Client: The target is a DUF952 domain-containing protein: MEGSKGYTNMATIFHIAPKDKWKRSSSRGQYTEESLQSEGFIHCSTAEQVVDTANKHFKGQSGLVLLKIDTSDIVSVIAYEANRDSGETYPHIFGPINHDAIKEVIEFPASSDGTFSLPSTLET

The starting antibody Fv is: VH: QVQLKESGPGLVAPSQSLSITCTVSGFSLNIPFINWIRQPPGKGLEWLGMIVNFDVKRYNSALKSRLSITKDNSKSQVFLKMNSLQTDDTARYYCARQELINNILNGFAYWGQGTLVTVSA VL: DIQMTQTTSSLSASLGDRVTISCRASHDIKKKLNWYQQKPDGTLKLLIYYASNLHSGVPSRFSGSGSGTDYSLTISNLEQEDVATYFCQQGLDSSATFGGGTKLEIK

The predicted pose of the binder on its target:
């Protein structure tokens, strides 16, 4: 069965978030995004995708964190969907992210040229 | 025994609103993606929108301004509302559950029988 | 948006025949293609998901194939109960798009 395999090893996914928005979510016990209303899901990345996503969509931005999410603890449904342009599949969370699924919040600063690299805490 | 059943008004006047109820059994509404699809007489299938857990919704962009999908988990019901009806909104309206296999969205595996809605003066 | 095309709108065949119904996507849909059967009374059921996987309870005389933009549904050993309209549908994202349908009749 093609399509029934390939994502069982992705226990951890990441969301790039403004630090201030993350902090404001603490009183609610869950993190939400405007994309829930406009697109129906929260955009996430695997560890292998997150730097490329940051450089494509967040280049030059400051005040960002990575929300490290354990997929086994999340209450909302996760589905992998293809980007229409590239065909690459990305994890999408169809609902809020409960705070107990967020295992770590990692500072995600850009370099002086506005680009991002993988934080050292995520390197093997 | 997954089952879905639509119930609707049958006949509706133009400019009025449509309300259709999808009653489900054999599963909890906490997990599945419930979709609405319609078929005008003699024509193909048109996706209208979907609702998933925590009241997250997605709509056909061409119809979004007229559509509202909601649910009541305690009644095992999903609701479709469509405003400003015109005669070309005459169709059979279906609700369907979308399958999620290994975290990949797949086909609509379970369908209601559909309910015919006629928009006529 | 991804457009799905079934160029054959109707098809006649005899009992026992092998028939093939085609479906084309405007973009590579990565085998995320589903096939549905709509009986004359309007009831719909999923036949094939992910281009080639039989859904539970579907007879093995149904099969699906294809990749990229070009997909097919094949019915071998056609039976009277196979009189229906067949729709393809892209499952690449959550915004479903259906083909126009192919009506199958038996002579």
């Amino acid at each position: 069965m093609e399509g029934s395999k390939g994502y069982t090893n992705m226990a951890t996914i990441f969301h790039i978030a403004p630090k201030d928005k993350w902090k404001r979510s603490s009183s609610r016990g869950q993190y939400t995004e405007e994309s829930l209303q406009s697109e129906g899901f929260i955009h996430c990345s695997t560890a292998e995708q997150v730097v490329d996503t940051a450089n494509k969509h967040f280049k030059g931005q400051s005040g960002l964190v990575l929300l490290k999410i354990d997929t086994s603890d999340i209450v909302s449904v996760i589905a992998y969907e293809a980007n229409r342009d590239s065909g690459e599949t990305y994890p999408h969370i169809f609902g809020p992210i409960n705070h107990d699924a967020i295992k770590e919040v990692i500072e995600f600063p850009a370099s002086s040229d506005g680009t991002f690299s993988l934080p050292s805490t995520l390197e093997t | 025994q997954v089952q879905l059943k639509e119930s609707g008004p049958g006949l509706v006047a133009p400019s009025q609103s449509l309300s259709i109820t999808c009653t489900v059994s054999g599963f909890s509404l906490n997990i599945p993606f419930i979709n609405w699809i319609r078929q005008p007489p003699g024509k193909g299938l048109e996706w209208l929108g979907m609702i998933v857990n925590f009241d997250v919704k997605r709509y056909n962009s061409a119809l979004k301004s007229r559509l509202s999908i909601t649910k009541d988990n305690s009644k095992s019901q999903v609701f479709l509302k469509m405003n400003s009806l015109q005669t070309d909104d005459t169709a059979r309206y279906y609700c369907a559950r979308q399958e999620l296999i290994n975290n990949i969205l797949n086909g609509f595996a379970y369908w209601g029988q559909g309910t015919l809605v006629t928009v006529s003066a | 948006d991804i457009q799905m095309t079934q160029t054959t709108s109707s098809l006649s065949a005899s009992l026992g025949d092998r028939v093939t119904i085609s479906c084309r996507a405007s973009h590579d849909i990565k085998k995320k293609l589903n096939w549905y059967q709509q009986k004359p009374d309007g009831t719909l059921k999923l036949l094939i998901y992910y281009a080639s996987n039989l859904h539970s309870g579907v007879p093995s005389r149904f099969s699906g194939s294809g990749s990229g933009t070009d997909y097919s549904l094949t019915i071998s050993n056609l039976e009277q109960e196979d009189v229906a309209t067949y729709f393809c549908q892209q499952g690449l994202d959550s915004s479903a798009t259906f083909g126009g349908g192919t009506k199958l009749e038996i002579k």

Consultant: Every structure and change in binding here is a computed prediction, not a laboratory measurement.

Client: Numbering each chain sequentially, with H: for heavy, L: for light and no prefix for the target, what does L:K31N do?

Consultant: L:K31, in CDR-L1, has no consistent target contact. The mutation is predicted to stabilize the complex and is kept. Asparagine has no steady partner either, so its contacts don't explain the gain.

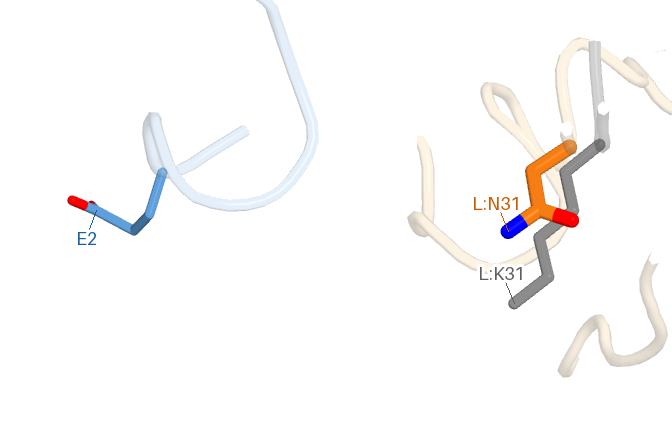
L:K31N near target E2, with the old side chain gray, the new one orange and target residues blue. Only one of the repeated predictions is pictured each time, with dashes for its possible hydrogen bonds; the description keeps to bonds found in a majority of the models.

Client: What about L:K30H, next door?

Consultant: The lysine rests against G87 in a target loop. Histidine is predicted to stabilize the complex greatly and carries forward. The pose shifts: L:H30 packs against S86 and G87 and hydrogen-bonds to the D85 and S86 backbone, while L:K32 bonds to the G87 backbone. A compact polar ring probably fits this loop's exposed backbone better than a long, flexible side chain.

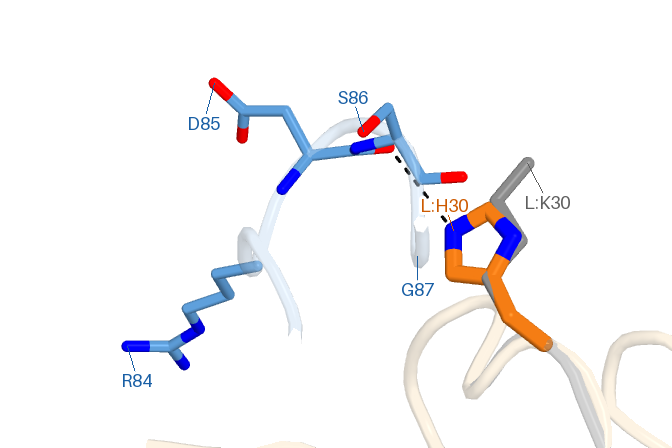
L:K30H beside target R84 to G87, with the old binder laid onto the new pose.

Client: And H:N103I with L:L92Q?

Consultant: H:N103, in CDR-H3, lies against Y80 and pairs with its backbone; L:L92, in CDR-L3, leans on R84. Together the mutations are predicted to destabilize the complex sharply. Isoleucine keeps the Y80 contacts and adds M10. Glutamine trades R84 for bonds to the N83 and S86 backbone, while L:H30 loses its S86 bond, so the two may compete.

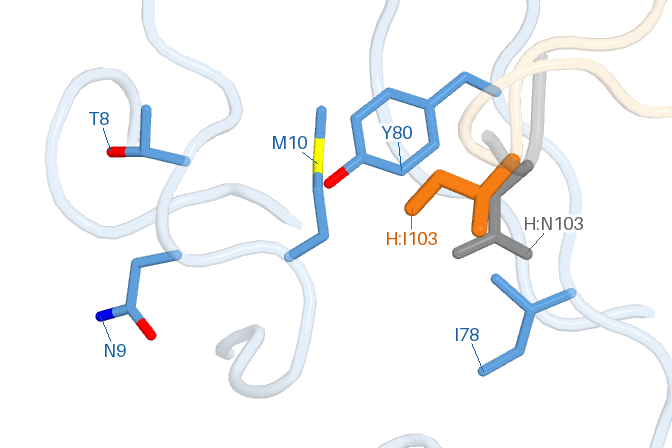
H:N103I with target M10, I78 and Y80.

Client: What if L:L92M is the only mutation?

Consultant: This again replaces the leucine against R84, and strong destabilization is predicted. Methionine still touches R84 and also reaches G87, so lost contacts aren't the explanation. Leucine's branched shape may simply fit better.

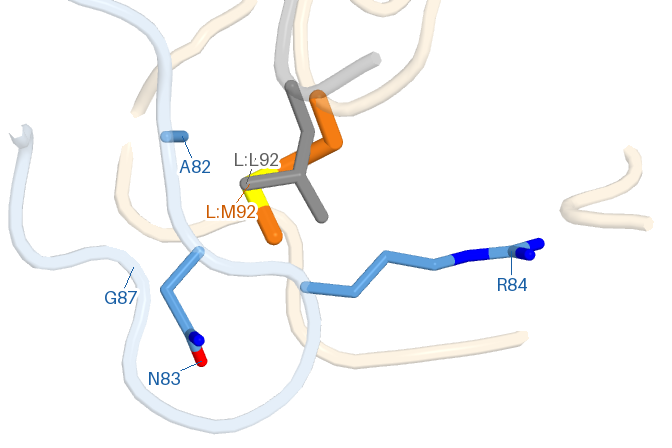
L:L92M with target A82, N83, R84 and G87.

Client: How do H:F33I and H:R58V fare?

Consultant: H:F33, in CDR-H1, covers V77, A79 and F94, and H:R58, in CDR-H2, forms a salt bridge with E81. The pair is predicted to destabilize the complex severely. Isoleucine retains only F94, valine merely grazes L36 to G40, and the pose shifts, breaking the light chain's bonds to D85, S86 and G87. Reduced hydrophobic cover, the missing charge or both could be responsible.

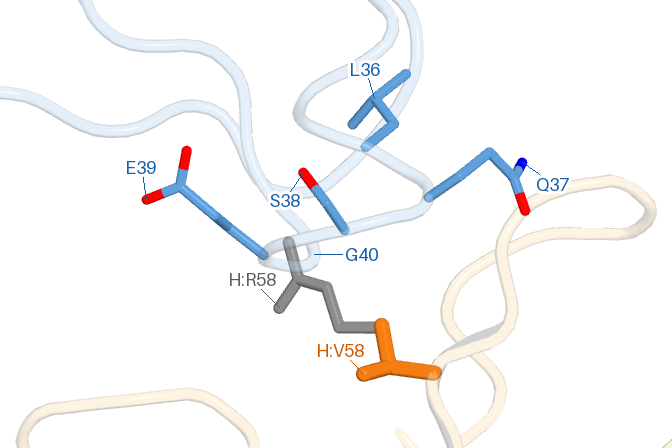
H:R58V near target L36 to G40, with the old binder laid onto the new pose.

Client: What happens with H:L105H and L:H30R?

Consultant: H:L105, in CDR-H3, sits against A79 and E81, while L:H30 holds the D85 to G87 loop. The prediction is a large destabilization. No reliable pose emerges, so the new contacts are unknown, and neither mutation can be singled out.

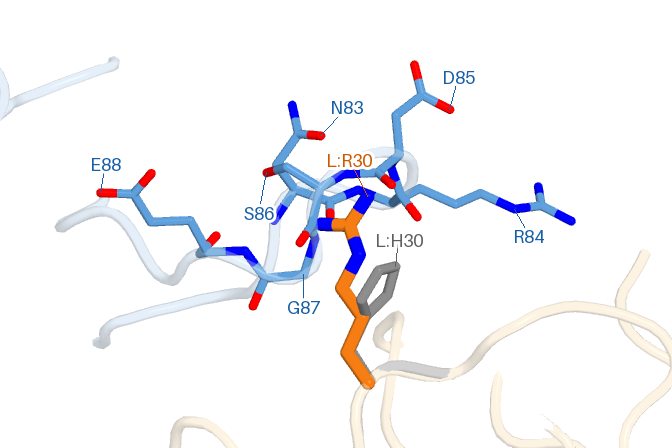
L:H30R near target N83 to E88, with the variant laid onto the earlier design's pose.

Client: And H:R58I, H:I104Y and L:L92Y together?

Consultant: The original residues meet E81, Y80 and R84, respectively. This trial is also predicted to destabilize the complex greatly, leaving the pose uncertain. Isoleucine cannot form the salt bridge, and the tyrosines may crowd the interface. The best design so far still carries just L:K31N and L:K30H.

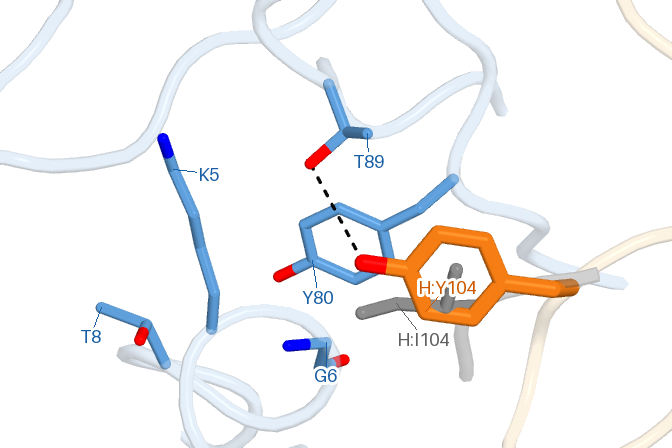
H:I104Y with target T8, Y80 and T89.

Client: What about H:F54I, H:V56Q and H:N103Q?

Consultant: In CDR-H2, H:F54 has no steady partner and H:V56 touches G40 and F94; H:N103 pairs with Y80. These are predicted to stabilize the complex, and all three are kept. H:I54 remains free, H:Q56 keeps valine's contacts, and H:Q103 holds Y80 while reaching M10. That reach might help, but isoleucine also touched M10 in a losing trial, so the credit stays unassigned.

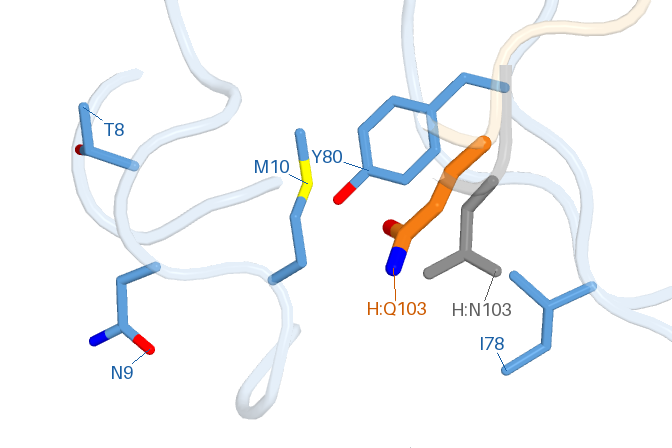
H:N103Q with target M10, I78 and Y80.

Client: What do H:D55G, H:N106G and L:D93S do to that design?

Consultant: Only L:D93, in CDR-L3, consistently engages the target, through a salt bridge with R84. The complex is predicted to be strongly destabilized. Serine just brushes E81, and neither glycine finds a partner. Losing the bridge is a plausible cause, although the glycines could also loosen their loops.

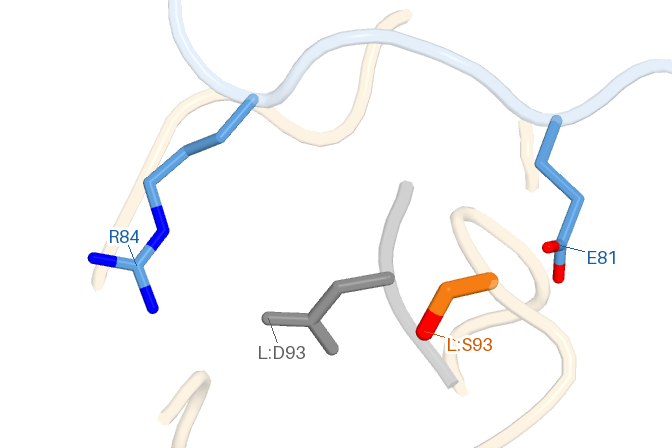
L:D93S with target E81 and R84.

Client: And H:L100V with L:D93L?

Consultant: H:L100, in CDR-H3, touches A79, and L:D93 pairs with R84. This combination is predicted to destabilize the complex. The shorter valine loses A79, and leucine only skims R84. Both trials that remove the aspartate suggest its charge matters, but neither isolates it.

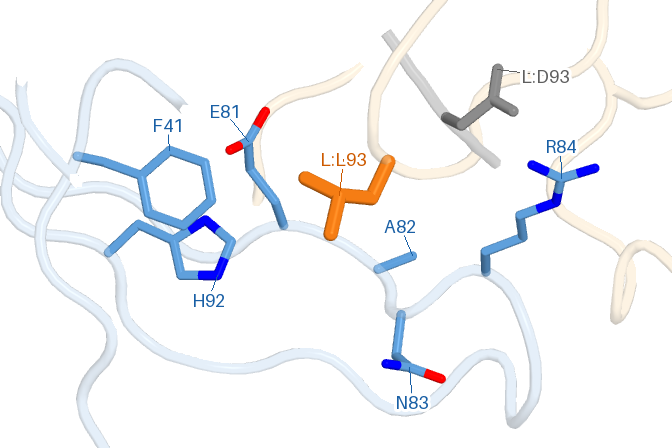
L:D93L with target F41 and E81 to R84.

Client: What does H:Q56A do alone?

Consultant: The glutamine lies against G40 and F94. Predicted stability is essentially unchanged, so glutamine stays. Alanine keeps F94 but loses G40, while H:D55 picks up P96. A long side chain seems dispensable in this setting.

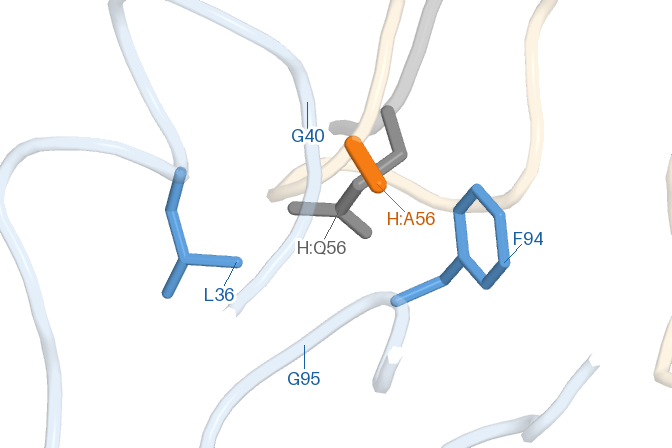
H:Q56A with target L36, G40, F94 and G95.

Client: And H:I54V?

Consultant: H:I54 makes no lasting target contact. The mutation is predicted neither to stabilize nor to destabilize the complex, and is not kept. Valine is equally unengaged, which probably explains the tolerance.

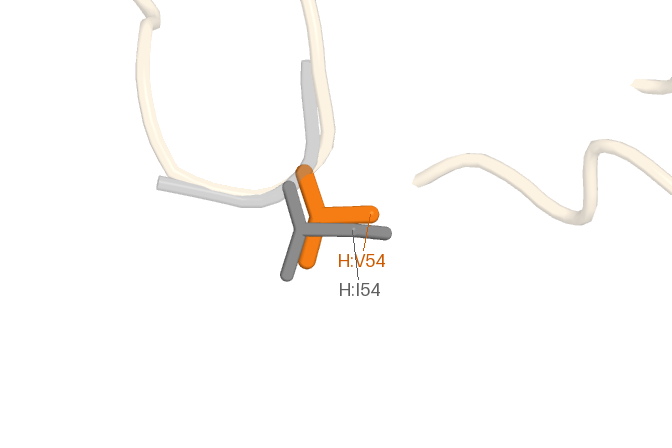
H:I54V, with no target residue close enough to draw.

Client: How about H:I31N with H:N53G?

Consultant: H:I31, in CDR-H1, has no regular partner, while H:N53, in CDR-H2, hydrogen-bonds to the F94 backbone. The pair is predicted to stabilize the complex and joins the best design so far. H:N31 now packs against V77, which H:G53 only grazes. The F94 bond goes, but H:Q56 gains bonds to the L36 and G40 backbone. Glycine may let the loop settle differently, though either mutation could contribute.

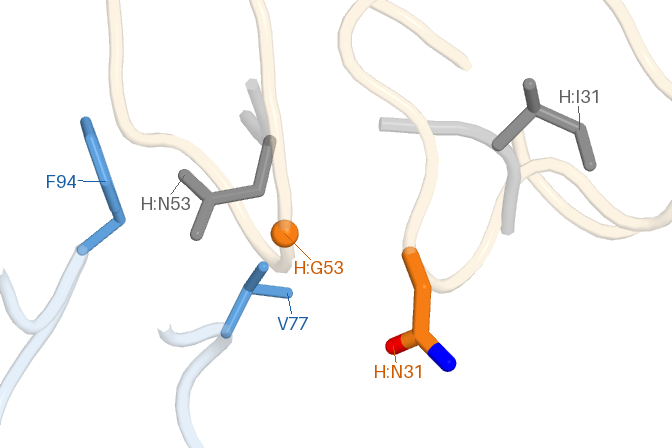
H:N53G and H:I31N with target V77 and F94.

Client: What does L:H27S do?

Consultant: L:H27, in CDR-L1, only brushes R84. Stability is predicted to stay about level, so histidine remains. Serine has no steady contact, suggesting that the light touch contributes little.

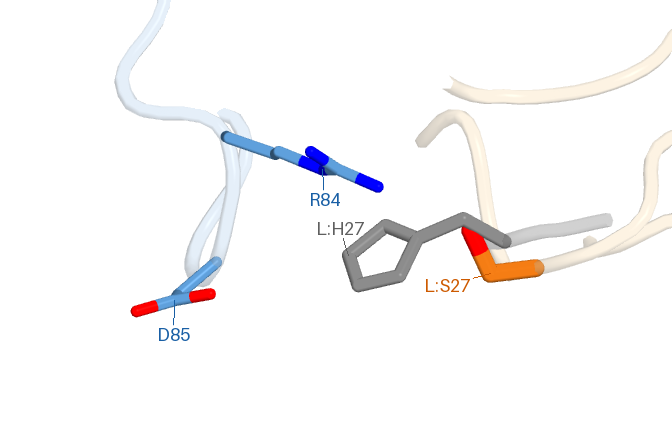
L:H27S with target R84 and D85.

Client: Which design is best overall?

Consultant: The one combining L:K30H, L:K31N, H:I31N, H:N53G, H:F54I, H:V56Q and H:N103Q. It is predicted to form a far more stable complex than the starting antibody, with a confidently modelled interface.

Its sequence is: VH: QVQLKESGPGLVAPSQSLSITCTVSGFSLNNPFINWIRQPPGKGLEWLGMIVGIDQKRYNSALKSRLSITKDNSKSQVFLKMNSLQTDDTARYYCARQELINQILNGFAYWGQGTLVTVSA VL: DIQMTQTTSSLSASLGDRVTISCRASHDIHNKLNWYQQKPDGTLKLLIYYASNLHSGVPSRFSGSGSGTDYSLTISNLEQEDVATYFCQQGLDSSATFGGGTKLEIK

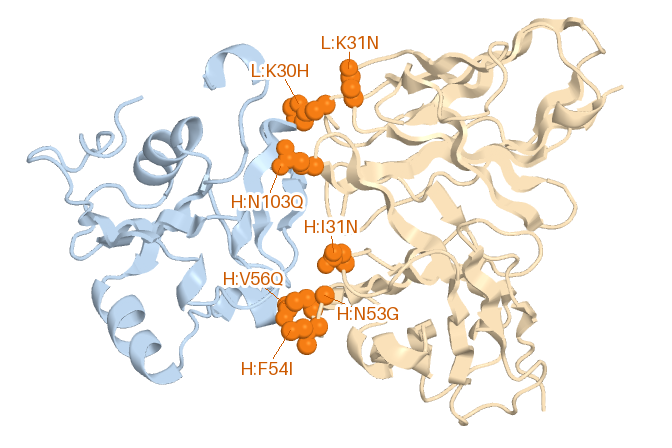
The whole final complex, with the target pale blue, the binder pale orange and mutated side chains as orange spheres.

Client: So what does this target want from a binder?

Consultant: The predictions favor hydrogen bonds to the target's backbone. The clearest case is histidine at L:30 against the D85 to G87 loop, alongside L:K32. H:Q103 and H:L105 pair backbone to backbone with Y80, and H:Q56 bonds to L36 and G40, although alanine does as well before those bonds appear.

They also favor hydrophobic cover over V77, A79 and F94 from H:F33, H:V52 and H:L100, leucine at L:92 against R84, and complementary charges: H:R58 for E81 and L:D93 for R84. Support for the cover and charges comes only from modelled contacts and combined mutations. H:54 and L:27 tolerate the smaller residues tried. On these predictions, avoid shrinking the hydrophobic cover, removing either salt bridge or replacing L:L92, even with a residue that touches more of the target.